The target is the ribosomal N-acetyltransferase YdaF from Piscirickettsia salmonis.

Target sequence: MHADHLIGVFNISEIVRGCFQSAYLGYYAFEPFANQGYMTQGLRLLVEHAFNTLKLHRLEANIRPENNASSKLVKKVGFQKEGYSPNYLYLDGAWRDHERWAIIVSQK

Starting binder: SLLSFLKKSNNPKIRNYLFLFLPEPKMGLIPLEILLERDKEGRVVSVEVDEEKFDKLSEEDKERVYEAIEADPDGPFYV

Co-folded model of the target and the binder:
């Protein structure tokens, strides 16, 4: 496996404009690159693109409470936990709780 | 498992903006716009993709994109 293969994929969805300027964030990392710090680099690039090119104000990631790898990743990039959403998404046969994490464009 | 792609879907789809993260030459993101339809359980039932960009990927990387789309455990909001 060498540097010419996908490391991961980021997904931006549900862009809401107007007074919100927000979107949802998802991502997926491929072996063997997972857990090697690459996704931190990629997410920083994505946030820069979202704020400077897409002109978003906010990105939101909804993370299962037990997914410590994801919460550590987004926290490292500068996301902050805003709240907790009981029974937020239907996954694996049930409505699952999520933590709401968001990053807001820096004010200058 | 590999997704069976339906070409053009008969149903409206939710737009997703994928960003393909590649190491070369300088750790970059390649935007790839797609339209997804998922069932209630979050499973992908159809995908429409920007063919000009998608067709330039190797077959291995095309399969990786499908893997990422199918692996979304959070439904239409992740992600």
């Amino acid at each position: 496996m060498h540097a010419d293969h996908l490391i991961g994929v980021f997904n931006i969805s549900e862009i809401v404009r107007g007074c919100f300027q927000s979107a949802y964030l998802g991502y997926y990392a491929f072996e063997p690159f997972a857990n090697q710090g690459y996704m931190t680099q990629g997410l920083r690039l994505l946030v820069e693109h979202a704020f400077n090119t897409l002109k978003l104000h906010r990105l939101e990631a909804n993370i299962r409470p037990e997914n410590n790898a994801s919460s550590k990743l987004v926290k490292k990039v500068g996301f902050q936990k805003e709240g907790y959403s009981p029974n937020y998404l239907y996954l694996d046969g049930a409505w699952r709780d999520h933590e709401r994490w968001a990053i807001i464009v820096s004010q200058k | 498992s590999l997704l069976s792609f339906l070409k053009k879907s008969n149903n409206p789809k939710i737009r997703n903006y994928l960003f393909l993260f590649l190491p070369e030459p300088k750790m970059g993101l390649i935007p790839l716009e797609i339209l997804l339809e998922r069932d209630k359980e979050g499973r992908v039932v159809s995908v429409e993709v920007d063919e000009e960009k998608f067709d330039k990927l190797s077959e291995e990387d095309k399969e990786r994109v499908y893997e990422a789309i199918e692996a979304d455990p959070d439904g239409p909001f992740y992600v």

All structures and binding outcomes here are computed predictions, not measurements.

## Round 1

Q: What does F19->I + A68->Y do to the starting binder?

A: Predicted affinity decreases sharply. On the binder's first strand, F19 shares a backbone hydrogen bond with target F10 and packs against target I12, L46 and H49. Isoleucine loses all of this, while Y68, in the third helix, keeps target V9 but loses Y28. The pose shifts, and either mutation could be responsible.

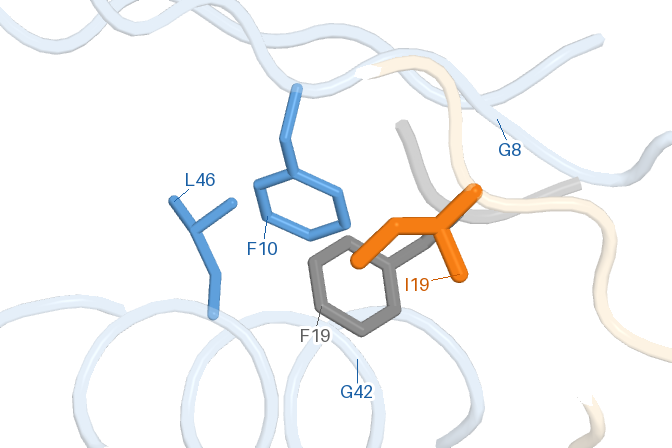
F19->I near target G8, F10, G42 and L46, with the old binder overlaid on the new pose, the old side chain gray, the new one orange and target residues blue. Dashes in these pictures mark polar contacts in a single prediction; the text follows the consensus of the predictions, so the two can differ.

## Round 2

Q: How about L20->K + F77->M, in the first strand and the terminal loop?

A: Computed binding falls steeply. K20 trades hydrophobic contact with target V9 for packing on L6 and a salt bridge to D4, and M77 reaches target Y24. The binder shifts, and its F21 loses a backbone bond to target G8. The salt bridge apparently cannot compensate.

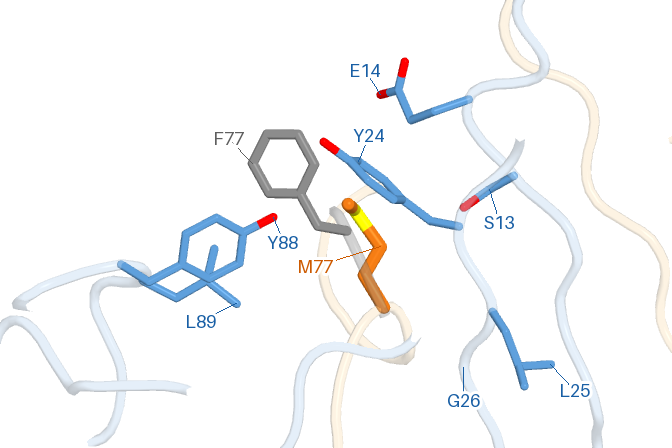
F77->M with target Y24, L25 and G26.

## Round 3

Q: What follows from R64->W + E67->D in the third helix?

A: The modelled interaction gets much weaker. Tryptophan retains arginine's packing on target L6 and F30 but loses its hydrogen bond to H5. Aspartate, a carbon shorter than glutamate, seems unable to reach target Y28 and F30, and the hydrogen bond to Y28 disappears.

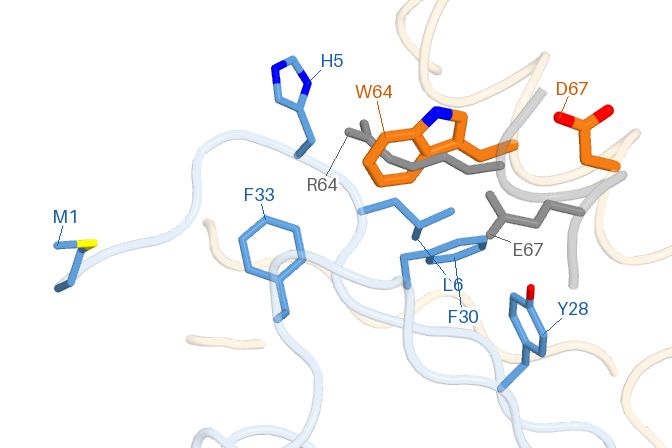
R64->W + E67->D with target H5, L6, Y28 and F30.

## Round 4

Q: And D61->N + G75->I, in the third helix and the loop beyond it?

A: Predicted affinity increases, making this the running best. N61 keeps the hydrogen bond to the backbone of target L6 and adds one to that of D4. A neutral amide may suit this acidic neighbor better than aspartate does. I75 also finds target Y24, where glycine had no steady contact, so either may contribute.

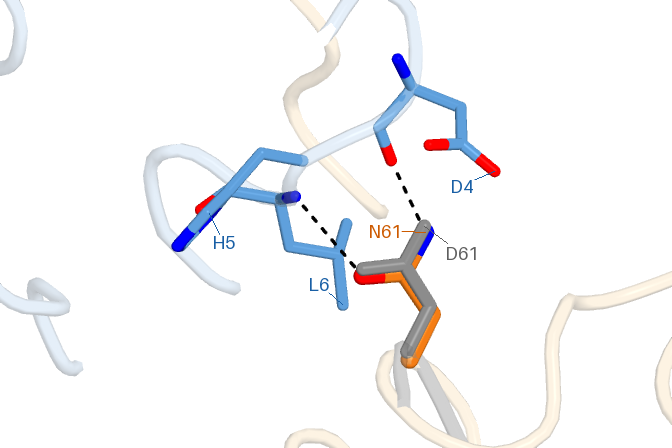
D61->N with target D4, H5 and L6.

## Round 5

Q: Where does R64->Q + E67->L take the running best?

A: Computed binding goes far down. Q64 packs on target L6 and F30 without bonding to H5, and L67 lets go of target Y28 and F30. The resemblance to round 3 suggests that at least one of these long, charged side chains matters.

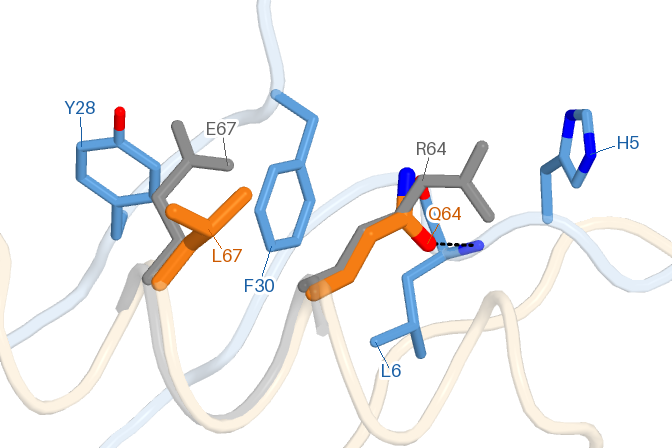
R64->Q + E67->L with target H5, L6, Y28 and F30.

## Round 6

Q: What happens with F19->V + L22->V, both in the first strand?

A: The design is far inferior by the score. V19 keeps the backbone bond to target F10 and packs on L46, but no longer reaches I12 or H49. V22 only grazes target L6, where leucine packed, and the pose moves. Both valines may be too short.

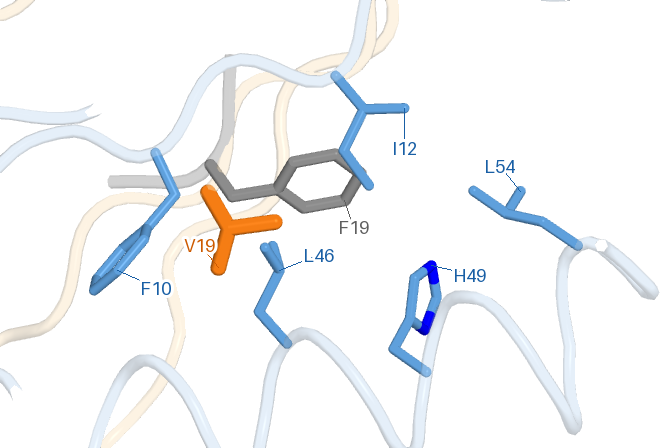
F19->V with target F10, I12, L46 and H49.

## Round 7

Q: What do you expect from L18->A + F21->V on the same strand?

A: Predicted affinity drops heavily. Binder F21 pairs with the backbone of target I7 and G8 and lies against F10, Y38, Q41 and G42, whereas V21 packs only on target D4. A18 gives up target V9 and N11 and takes a backbone bond to F10, suggesting that the strand has slipped out of register.

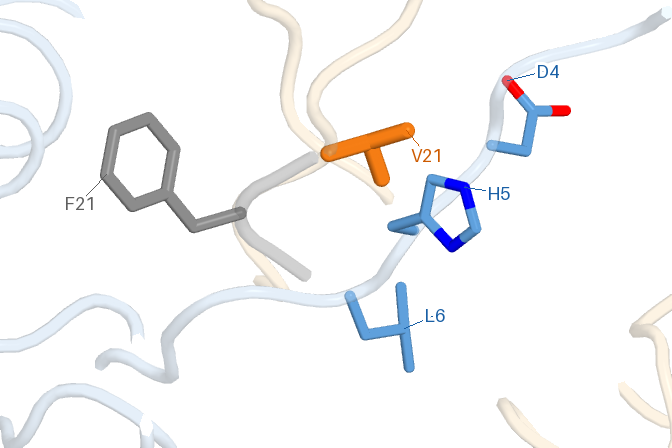
F21->V near target D4, H5 and L6, with the old binder overlaid on the new pose.

## Round 8

Q: How does the binder respond to F19->L + A68->W?

A: The modelled interaction weakens greatly. L19 holds target F10, L46 and H49 but loses I12. W68 adds target N11 and F30 to alanine's contacts with V9 and Y28. Leucine may fill its site less well, or tryptophan may crowd the interface; the contacts do not settle it.

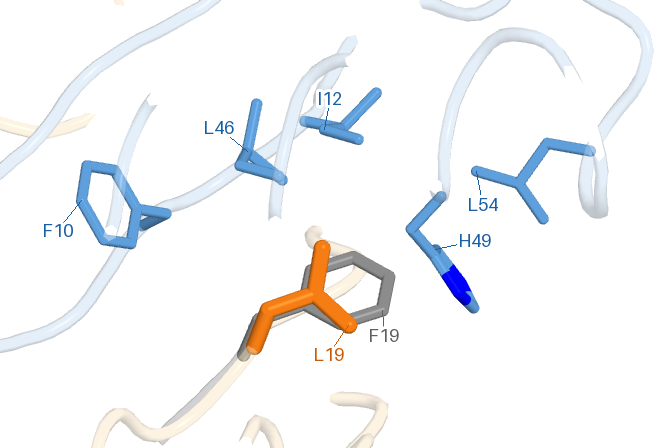
F19->L with target F10, I12, L46 and H49.

## Round 9

Q: What about P23->L + V79->L, in the first strand and at the C-terminus?

A: Computed binding goes up, and both mutations join the running best. Proline lacks a backbone NH, and replacing it plausibly extends the strand pairing: L23 bonds to the backbone of target H5 and packs on Y38 instead of I7. Where V79 only brushed target Y27, the longer L79 packs on G26, Y27 and I63 and bonds through its backbone to target R64. The pose shifts, and the credit cannot be divided.

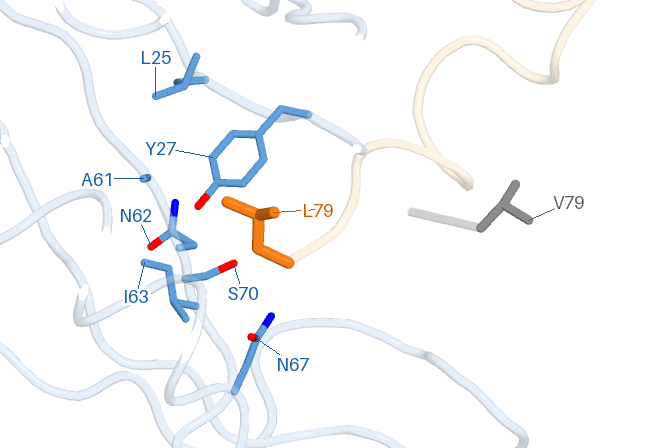
V79->L near target Y27, I63 and N67, with the old binder overlaid on the new pose.

## Round 10

Q: Does M27->G + L57->V, in the second strand and a loop, change anything?

A: Predicted affinity is about the same, so the running best stands. Binder position 27 has no steady target contact before or after, and either residue at 57 merely grazes target D4.

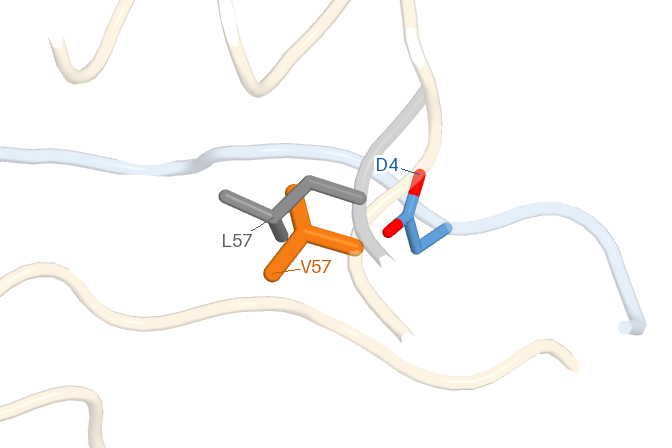
L57->V with target D4.

## Round 11

Q: What is the effect of R15->M + E33->D + L79->A?

A: The modelled interaction becomes far weaker. Binder positions 15 and 33, on the two strands, hardly touch the target to begin with. A79 keeps target I63 and gains a backbone bond to N67, but loses G26, Y27 and R64 as the pose shifts. The shortened terminal side chain is the likeliest cause.

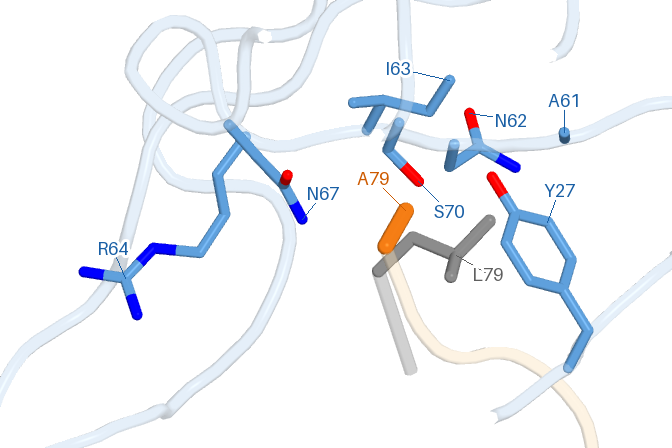
L79->A with target Y27, I63, R64 and N67.

## Round 12

Q: How does L22->F + M27->G + L57->V fare?

A: It is superior by the score and becomes the running best, with all three mutations kept. The last two were neutral together in round 10, which points to F22 in the first strand. Like leucine, it packs on target L6. The broader ring may cover that residue better, though no new partner explains the gain.

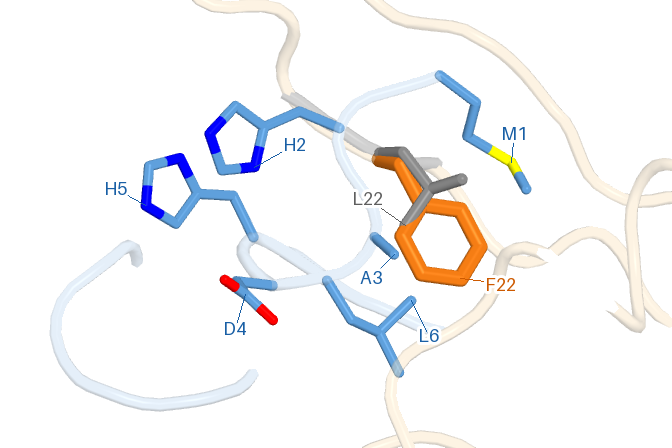
L22->F with target D4, H5 and L6.

## Round 13

Q: What comes of L18->N + E24->R in the first strand?

A: Computed binding declines sharply. R24 forms a salt bridge with target D4, where glutamate had no steady contact. But N18 only skims target N11, on which leucine packed, and binder N16 loses its hydrogen bond to that residue. As in round 2, pairing with D4 does not rescue the design.

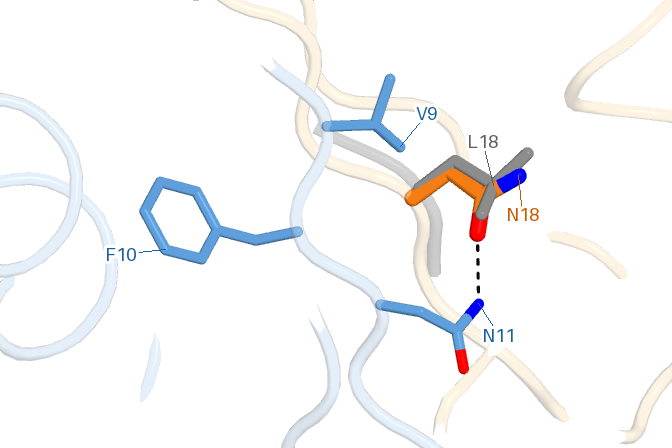
L18->N with target V9, F10 and N11.

## Round 14

Q: And if the strand carries F21->W + L23->S?

A: Predicted affinity decreases. Both positions keep their backbone bonds. W21 still packs on target F10, G42 and L45 but loses I7, while S23 keeps target Y38, gains I7 and loses F33. The larger ring may fit poorly, or serine may offer too little hydrophobic surface.

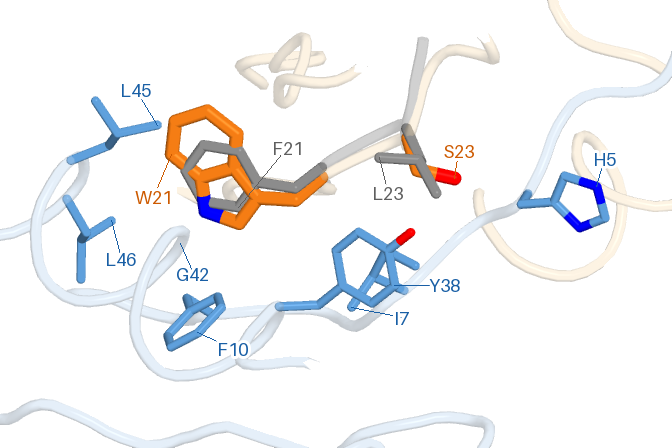
F21->W + L23->S with target I7, F10, Y38, G42 and L45.

## Round 15

Q: What does Y17->K + K56->S, in the first strand and second helix, bring?

A: Computed binding holds about level, and neither mutation is kept. K17 preserves the backbone bond to target I12 and swaps tyrosine's packing on I15 and L54 for a hydrogen bond to H49, perhaps an even trade. S56 just brushes target M1.

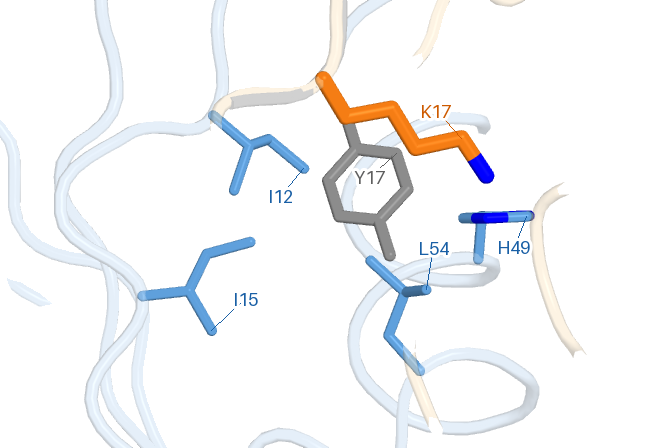
Y17->K with target I12, I15, H49 and L54.

## Round 16

Q: What would you predict for F21->V + Y78->M?

A: The modelled interaction is essentially unchanged, and the running best stays. Unlike in round 7, V21 keeps its backbone bonds to target I7 and G8 and packs on F10 and G42. It loses target L45, which binder F19 picks up. In the terminal loop, M78 keeps target L91 but not L89. Position 21 thus seems to tolerate valine when the strand stays paired.

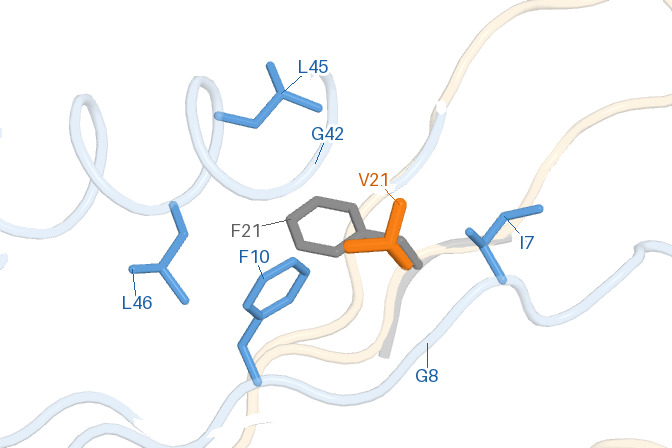
F21->V with target I7, G8, F10, G42 and L45.

## Round 17

Q: How does F19->G + L23->V + L79->V turn out?

A: Predicted affinity falls a long way. G19 keeps its backbone bond but has no side chain for target I12, L46 and H49. V23 loses target F33, and V79 loses target I63 and R64. Binder F77 also loses its backbone bond to target Y27, so the damage is probably shared.

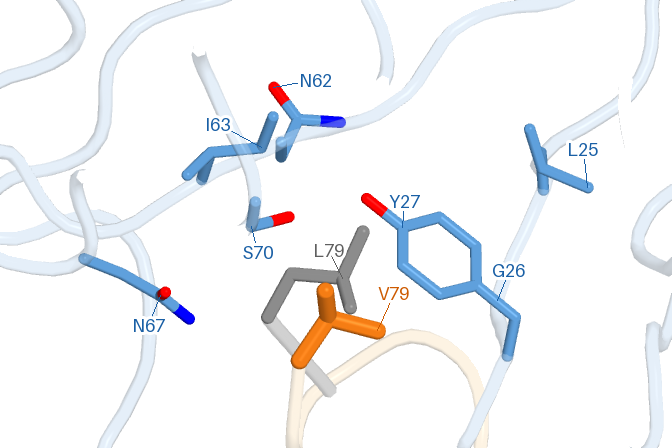
L79->V with target Y27, I63 and N67.

## What the target wants

The best design comes from round 12 and is far superior to the start by the score, with a confidently predicted interface. It carries L22->F + P23->L + M27->G + L57->V + D61->N + G75->I + V79->L.

Final binder: SLLSFLKKSNNPKIRNYLFLFFLEPKGGLIPLEILLERDKEGRVVSVEVDEEKFDKVSEENKERVYEAIEADPDIPFYL

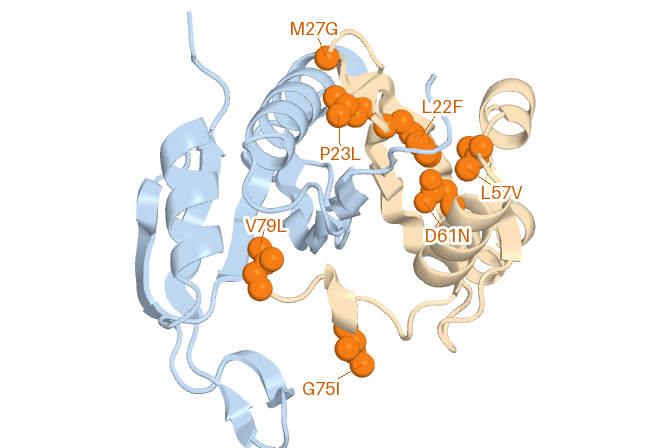
The final complex, with the target pale blue, the binder pale orange and side chains that differ from the start as orange spheres.

The predictions favor a binder strand whose positions 17, 19, 21 and 23 pair with the backbone of target I12, F10, G8, I7 and H5. Its side chains are mostly hydrophobic: F19 against target I12, L46 and H49, leucines at 18, 20 and 23, and F22 on target L6. Every replacement of F19 fares much worse, though none is tried alone. Positions 17 and 21 appear more forgiving.

They also favor a second anchor at the binder's C-terminus, where F77 pairs with target Y27, Y78 lies on target L89 and L91, and L79 reaches target Y27, I63 and R64. In the third helix, the preferred arrangement is a neutral N61 beside target D4, with binder R64 and E67 retained.

The predictions argue against shrinking positions 19 or 79, disturbing the strand pairing, and giving up hydrophobic packing for a salt bridge to target D4.